Client: How does a small helical binder cover exposed hydrophobic side chains while accommodating the charges beside them? That is the problem at this site on ATP-dependent dethiobiotin synthetase BioD, from Planctomycetota.

The target sequence is: MEVYFVTGTGTDVGKTYCASRYVEMRRRTGLRVGVYKPVASGCIPGDDGDWVAEDAVELWRAAGCPLTLEAVCPQKFAASLAPPQAALAEGREVDEMELLRGVDAWTGPSSNSAAENDARFDVLVVEGAGGLFSPLSASQLNVDFARTLRERLPPLKVVLIAPNRLGVIHDCIAAVRAAQAAGVGIDLIVLNRIASVAESKDHSISTNAQQIEHWTGCPVVEQWS

The starting minibinder is: MEISEEDRKLIEKYKEFAEKLDASQAEEVTKAFKELFMYLVFRGAFDAGQKAWKEYLEWRKRN

Folding the sequences together gives this model.
């Protein structure tokens, strides 16, 4: 099973958009694709008073609606804050054990170590919350969770989504160096085009990919799919 | 994960192509290896893609 951890240089860099396009592309090749969003904040009200994570819905639909939406994103909070802060605002906590346990729905008991060919999914895409060094729970950054996933589900690949705009070179260099120091290498950088920026006024867009490759040695692409 | 024999042969073919070139042709070599990397990664052959990228970085160090 291929496993990808999708993270970003920060919040609202296009993680869900890039991940959903990749999921849809892989599904169209005939693969069974799973999606997992361990925790979401900034959720909106649903029909029965439940929270709805828009990112989880987008991922789920791109994957062809596998399992349940609850399996995609088991932990949801309303406030537009980092998950531990959003949970605190509701008098709750992020359940740290459930972050990892929720992965088992996608690797499944029917796909345990005795029968590799019985895996429920061919590909699993896990999307973090915020950037690689954003808090995920009271005790974990996204990078700590990624490290735990890599130990449980080798080989895990880490995909960094970054906005293609002035300043992105610094952000990517910092993220790559910090990730190496944390023992979690970045395997691919995706420079996402930000439609709300006036492209004709940002002269860096045409050169950012080459510069990031030069300073980090990481492969950089402008489309993951 | 293991790299398939087909992907390993493809990486070697690109490496042999690059060995015939020098720093004055770096743009051509870069373009070739980015295309190879994208082809491998989009097929989910990520370990093969990383190997191809490492071969490119080694070539760039020498040229």
């Amino acid at each position: 099973m291929e496993v990808y951890f999708v993270t970003g240089t920060g919040t609202d860099v296009g993680k869900t958009y890039c991940a959903s396009r990749y999921v849809e592309m892989r599904r169209r090749t005939g693969l069974r694709v799973g999606v997992y969003k361990p925790v979401a904040s900034g959720c909106i009200p649903g029909d029965d008073g439940d929270w709805v994570a828009e990112d989880a819905v987008e991922l789920w639909r791109a994957a062809g609606c596998p399992l349940t939406l609850e399996a995609v994103c088991p932990q949801k909070f309303a406030a537009s804050l980092a998950p531990p802060q959003a949970a605190l605002a509701e008098g709750r906590e992020v359940d740290e054990m459930e972050l990892l346990r929720g992965v088992d729905a996608w690797t499944g008991p029917s796909s345990n170590s005795a029968a590799e060919n019985d895996a429920r999914f061919d590909v699993l895409v896990v999307e973090g919350a915020g950037g690689l060094f954003s808090p995920l729970s009271a005790s974990q950054l996204n990078v700590d969770f990624a490290r735990t996933l890599r130990e449980r589900l080798p080989p895990l690949k880490v995909v960094l989504i970054a906005p293609n705009r002035l300043g992105v070179i610094h952000d990517c260099i910092a993220a790559v160096r910090a990730a190496q120091a944390a023992g979690v290498g970045i395997d691919l950088i995706v420079l996402n085009r930000i439609a709300s920026v006036a492209e004709s006024k940002d002269h860096s867009i045409s050169t950012n990919a080459q510069q990031i490759e030069h300073w980090t040695g990481c492969p950089v692409v402008e489309q993951w799919s | 994960m293991e790299i398939s024999e087909e992907d390993r042969k493809l990486i070697e073919k690109y490496k042999e192509f690059a060995e015939k070139l020098d720093a004055s042709q770096a743009e051509e070599v870069t373009k070739a290896f980015k295309e190879l990397f994208m082809y491998l990664v989009f097929r989910g052959a990520f370990d093969a893609g990383q190997k191809a990228w490492k071969e490119y970085l080694e070539w760039r160090k020498r040229n």

Consultant: All structures and binding effects here are computed, and none is measured. The binder's second helix sets F37 against target L188 and P219, M38 against V221, and F42 against M25, W224 and S225. Its third helix brings F46 to target Y4, K157 and D187, and W53 to E213, C218 and P219. Binder K34 and D47 form salt bridges with target E213 and K157, respectively.

Client: Is binding enhanced by F37->Y?

Consultant: No, it is predicted to diminish. The mutant has no reliable placement on the target. Tyrosine adds a hydroxyl, which may be costly to bury against nonpolar target L188 and P219. The start remains the parent, the design to beat.

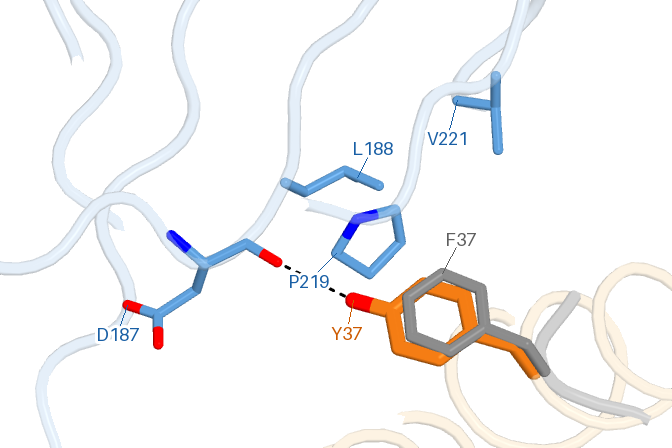
F37->Y near target L188, P219 and V221, with the old side chain gray, the new one orange and target residues blue. These views use one predicted model apiece and draw its polar contacts as dashes; a bond that most other predictions lack is treated as absent in the text.

Client: Can you tell me how binding shifts, if at all, with T30->R?

Consultant: It shifts sharply upward in the prediction. T30, on the second helix, has no lasting target contact, whereas arginine lies against target Q210 and forms a salt bridge with E213. Its reach and positive charge probably explain the gain. Binder F37 also picks up target V221. This mutant becomes the parent.

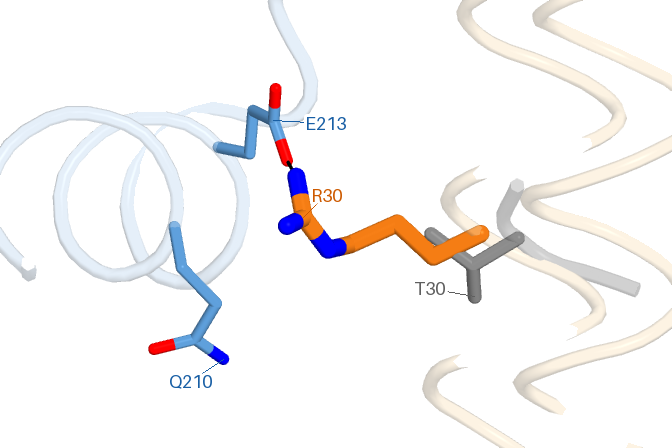
T30->R beside target Q210 and E213.

Client: How would binding shift if the binder took on D47->W and R60->Q?

Consultant: It would likely weaken greatly, and no convincing complex emerges. Tryptophan cannot keep D47's salt bridge to target K157, while binder R60 has no stable contact to lose. That points toward position 47 without isolating it.

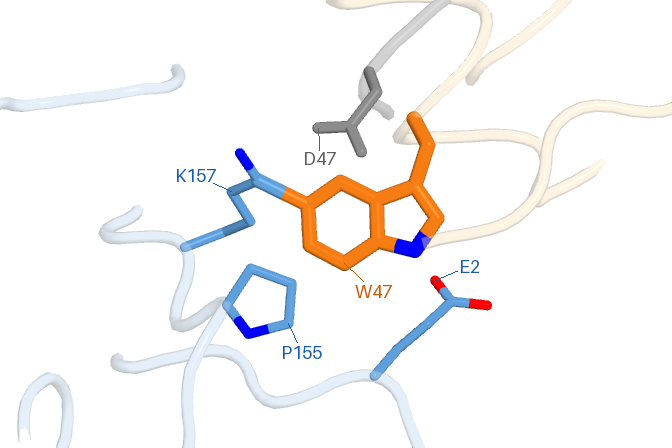
D47->W near target E2, P155 and K157.

Client: Do R30->E and F42->N together enhance binding?

Consultant: No, predicted binding is much diminished, with no dependable docking. Glutamate would face the like charge of target E213, and asparagine removes the ring lying against target M25, W224 and S225. Either could be responsible.

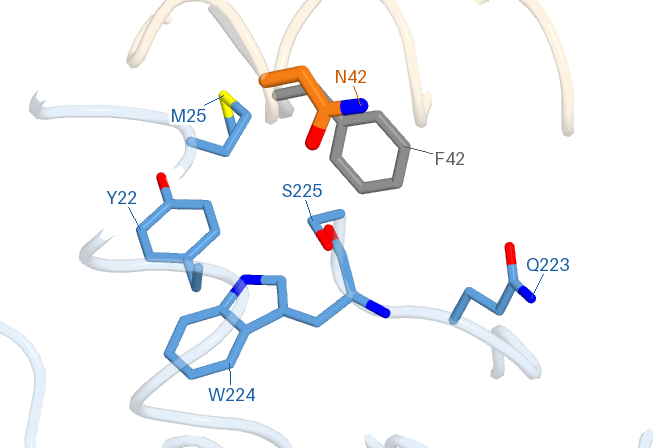
F42->N near target M25, W224 and S225.

Client: How does binding shift, if at all, with F42->E and F46->Y?

Consultant: It shifts far downward in the model, leaving the binder's position uncertain. Glutamate brings charge to a largely hydrophobic patch, and tyrosine adds a hydroxyl where F46 meets target Y4, K157, D187 and L188. Their effects cannot be separated.

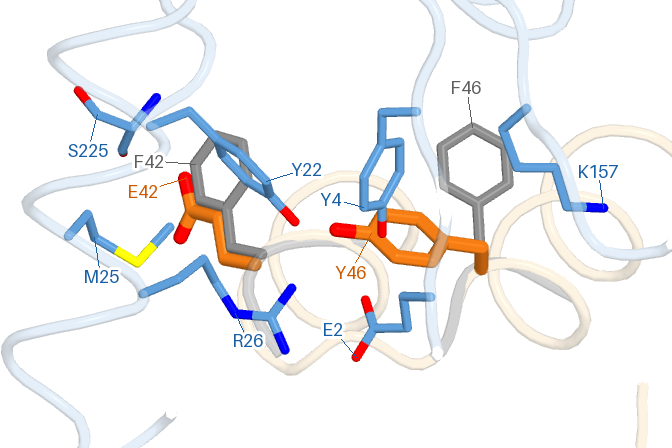
F46->Y and F42->E laid onto the parent's pose, near target Y4, M25, K157 and S225.

Client: What would happen with F46->I alone?

Consultant: Binding would likely weaken a great deal, and the mutant finds no clear fit. Isoleucine is hydrophobic too, but shorter and branched, so it probably cannot span target Y4, K157, D187 and L188 as the flat ring does.

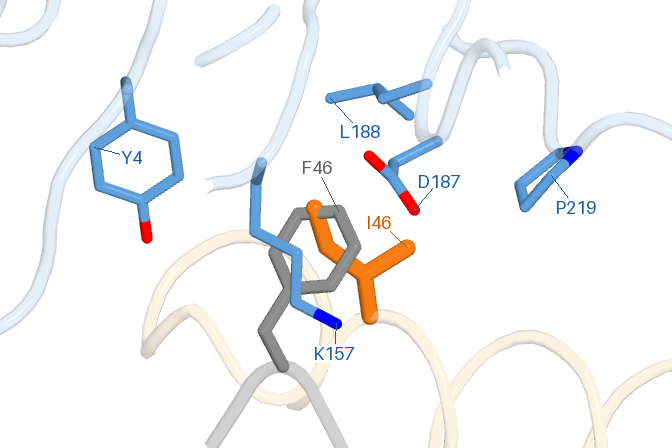
F46->I among target Y4, K157, D187 and L188.

Client: Is binding enhanced by F37->I with F42->D?

Consultant: No, it is predicted to fall steeply, with no trustworthy bound arrangement. The second helix loses one ring against target L188, P219 and V221, and another against M25, W224 and S225. Lost packing and the cost of shielding aspartate from water may both contribute.

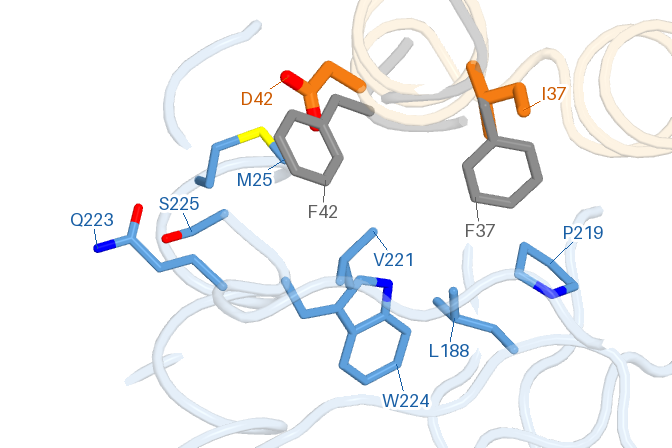
F42->D and F37->I laid onto the parent's pose, near target M25, L188, P219 and W224.

Client: Can you say whether binding shifts with V41->A?

Consultant: It shifts strongly upward, as computed. On the second helix, valine only grazes target Y22, and alanine grazes Y4 and Y22. Neighboring binder F42, however, trades target M25 for V221. The smaller side chain may let the helix settle differently, and alanine generally suits helices better than valine. The new parent carries R30 and A41.

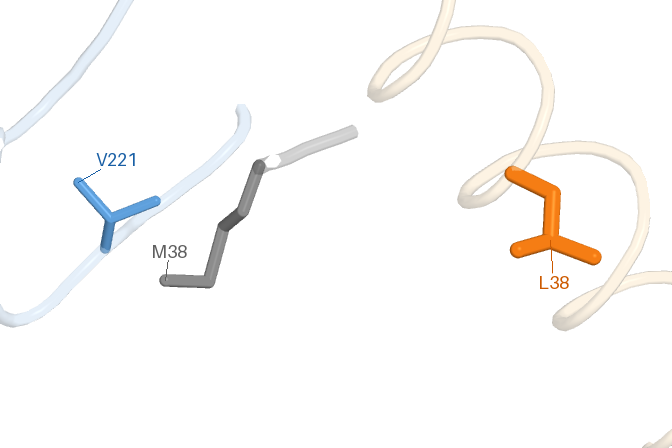
M38->L laid onto the parent's pose, beside target V221.

Client: Step back to the parent that still has V41. How would its binding shift with M38->L and G44->W?

Consultant: It would likely weaken severely, with no well-defined complex. Branched leucine may fit target V221 less well than flexible methionine, and tryptophan may crowd the binder loop where G44 skims target E2, Y4 and R26. Neither is isolated. This mutant comes just before V41->A, which is the one carried forward.

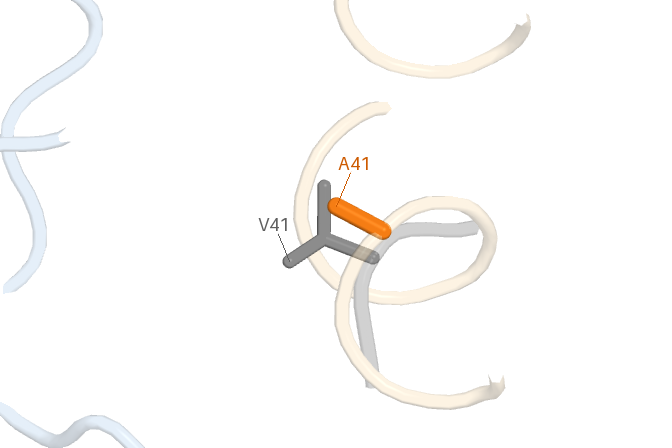
V41->A, with no target residue close enough to be drawn.

Client: Does F37->Y enhance binding in the parent with R30 and A41?

Consultant: No, predicted binding is greatly diminished, and the placement is again unreliable. Target L188, P219 and V221 offer no side-chain partner for a hydroxyl, which may explain why both backgrounds favor phenylalanine.

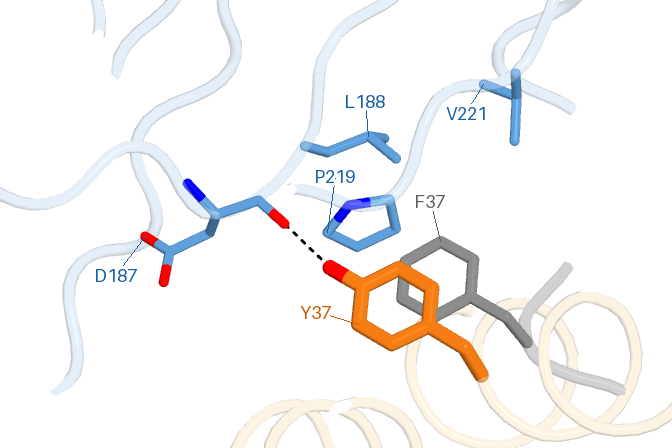
F37->Y near target D187, L188, P219 and V221.

Client: Which way does binding shift, if either, with R30->S and W53->Y?

Consultant: Far downward in the prediction, without a credible fit. Serine cannot replace the salt bridge to target E213. Tyrosine may reproduce neither W53's broad packing nor its hydrogen bond to the backbone of target G217. Each one's share is unknown.

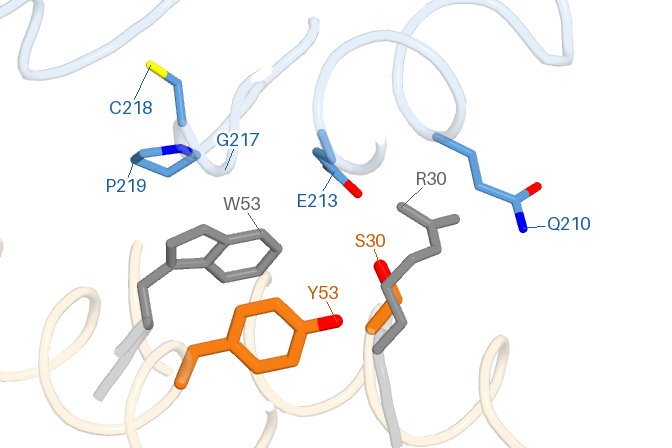
W53->Y and R30->S laid onto the parent's pose, near target Q210, E213, G217 and P219.

Client: How would binding respond to D47->H?

Consultant: It would likely weaken sharply, and the docking becomes uncertain. Histidine lacks the negative charge that pairs with target K157. This single substitution suggests that the third helix depends on that salt bridge.

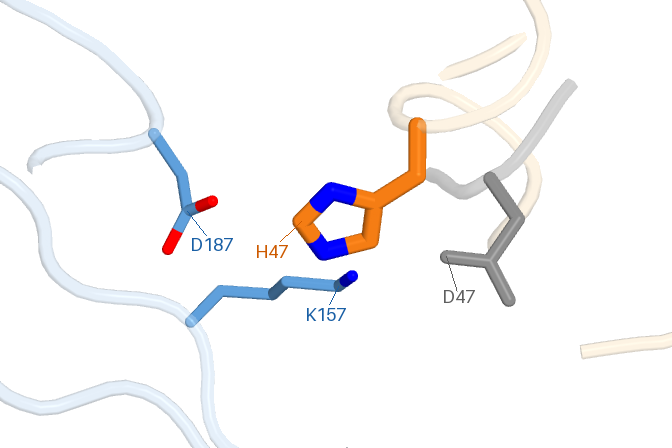
D47->H laid onto the parent's pose, near target K157 and D187.

Client: Is binding enhanced by E27->L with G44->R?

Consultant: No, modelled binding drops heavily, with no settled placement. Binder E27 only brushes target Q210. Arginine in the loop brings bulk and positive charge near target R26, although E2 is also close. Crowding is plausible, but the leucine cannot be excluded.

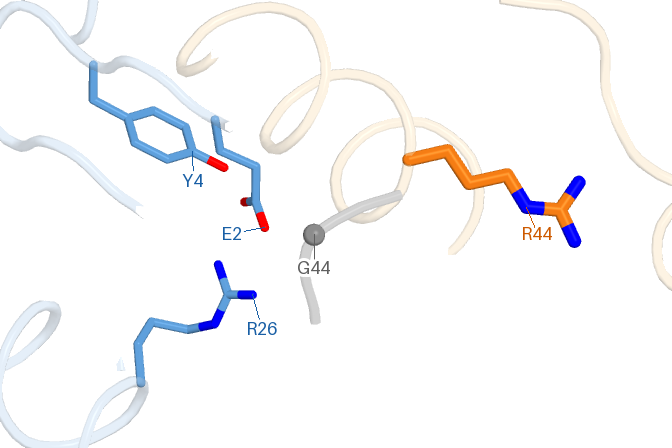
G44->R laid onto the parent's pose, near target E2, Y4 and R26.

Client: Could you tell me how binding shifts with K51->E and R60->I?

Consultant: It is predicted to shift upward. Position 51 holds no steady target contact before or after, and isoleucine gives up R60's glancing approach to target E213 and H214. The contacts do not explain the gain, and neither third-helix substitution can take sole credit. Both join the parent.

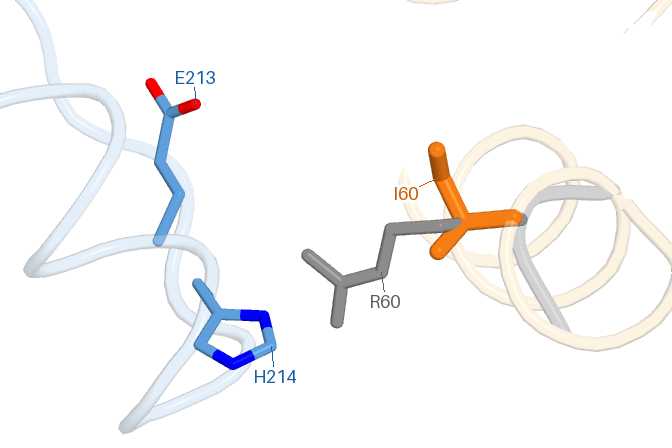
R60->I near target E213 and H214.

Client: How would binding shift if the binder took on G44->H?

Consultant: It would likely weaken greatly. Glycine skims target E2, Y4 and R26, whereas histidine keeps no regular contact, although binder F42 gains target L188. The loop may need glycine's small size or its unusual backbone angles.

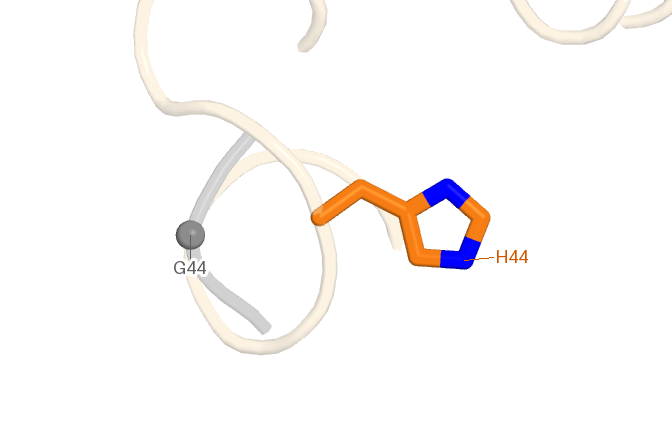
G44->H with the parent laid onto the new pose, and no target residue close enough to be drawn.

Client: Does L57->N enhance binding?

Consultant: No, predicted binding is essentially unaltered. Leucine on the third helix rests against target G217, while asparagine hydrogen-bonds to that residue's backbone. One interaction may offset the other. The parent keeps L57.

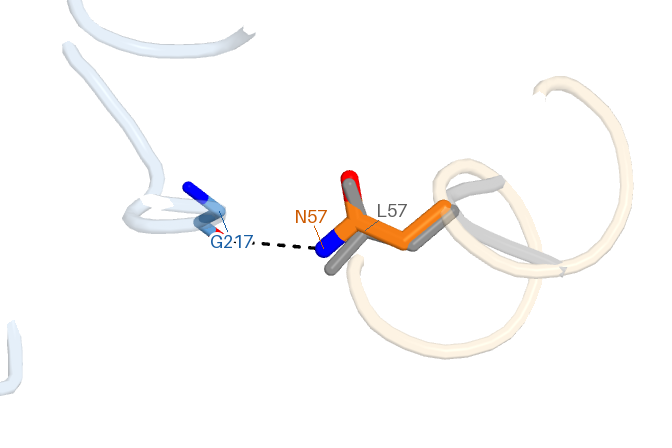
L57->N beside target G217.

Client: How does binding shift, if at all, with F42->E and W53->Y?

Consultant: Steeply downward, as modelled, with no reliable complex. Glutamate replaces a ring against target V221, W224 and S225, while tyrosine offers less surface to target E213, C218 and P219. Both could hurt, but neither appears alone.

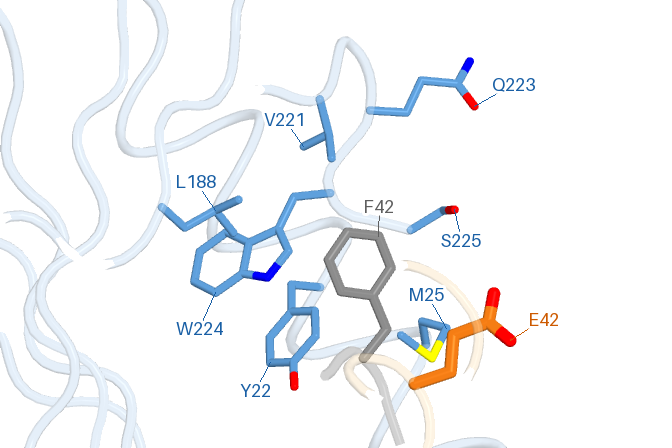
F42->E laid onto the parent's pose, near target V221, W224 and S225.

Client: Which design is best overall?

Consultant: The one carrying T30->R, V41->A, K51->E and R60->I. Its predicted binding is far better than the start's, and its interface is modelled with confidence.

Its sequence is: MEISEEDRKLIEKYKEFAEKLDASQAEEVRKAFKELFMYLAFRGAFDAGQEAWKEYLEWIKRN

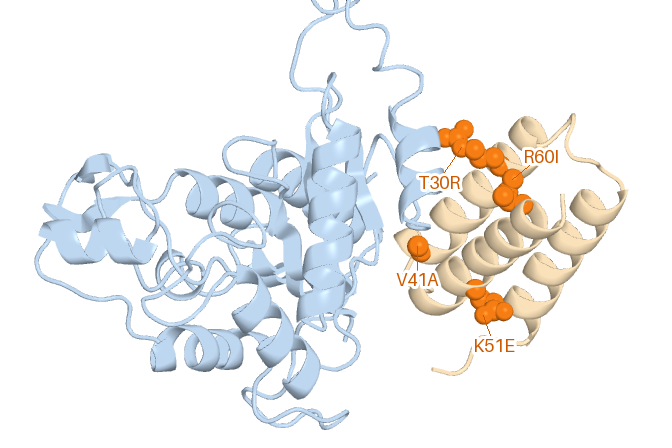
The final complex, with the target pale blue, the binder pale orange and the side chains that differ from the start as orange spheres.

Client: So what does this target want from a binder?

Consultant: The predictions favor a hydrophobic center flanked by matching charges. Binder positions 37 and 46 favor phenylalanine, over tyrosine and isoleucine respectively. M38, F42 and W53 extend the packing, though evidence for keeping them comes only from paired substitutions. Around them, binder R30 and K34 pair with target E213, binder D47 pairs with target K157, and binder Q50 hydrogen-bonds to target K157 and D187.

They also favor small residues at binder positions 41 and 44, and E51 with I60, while position 57 accepts leucine or asparagine. They argue against shrinking the aromatic side chains, adding polar groups to the hydrophobic center, removing the salt bridges or putting bulk in the loop.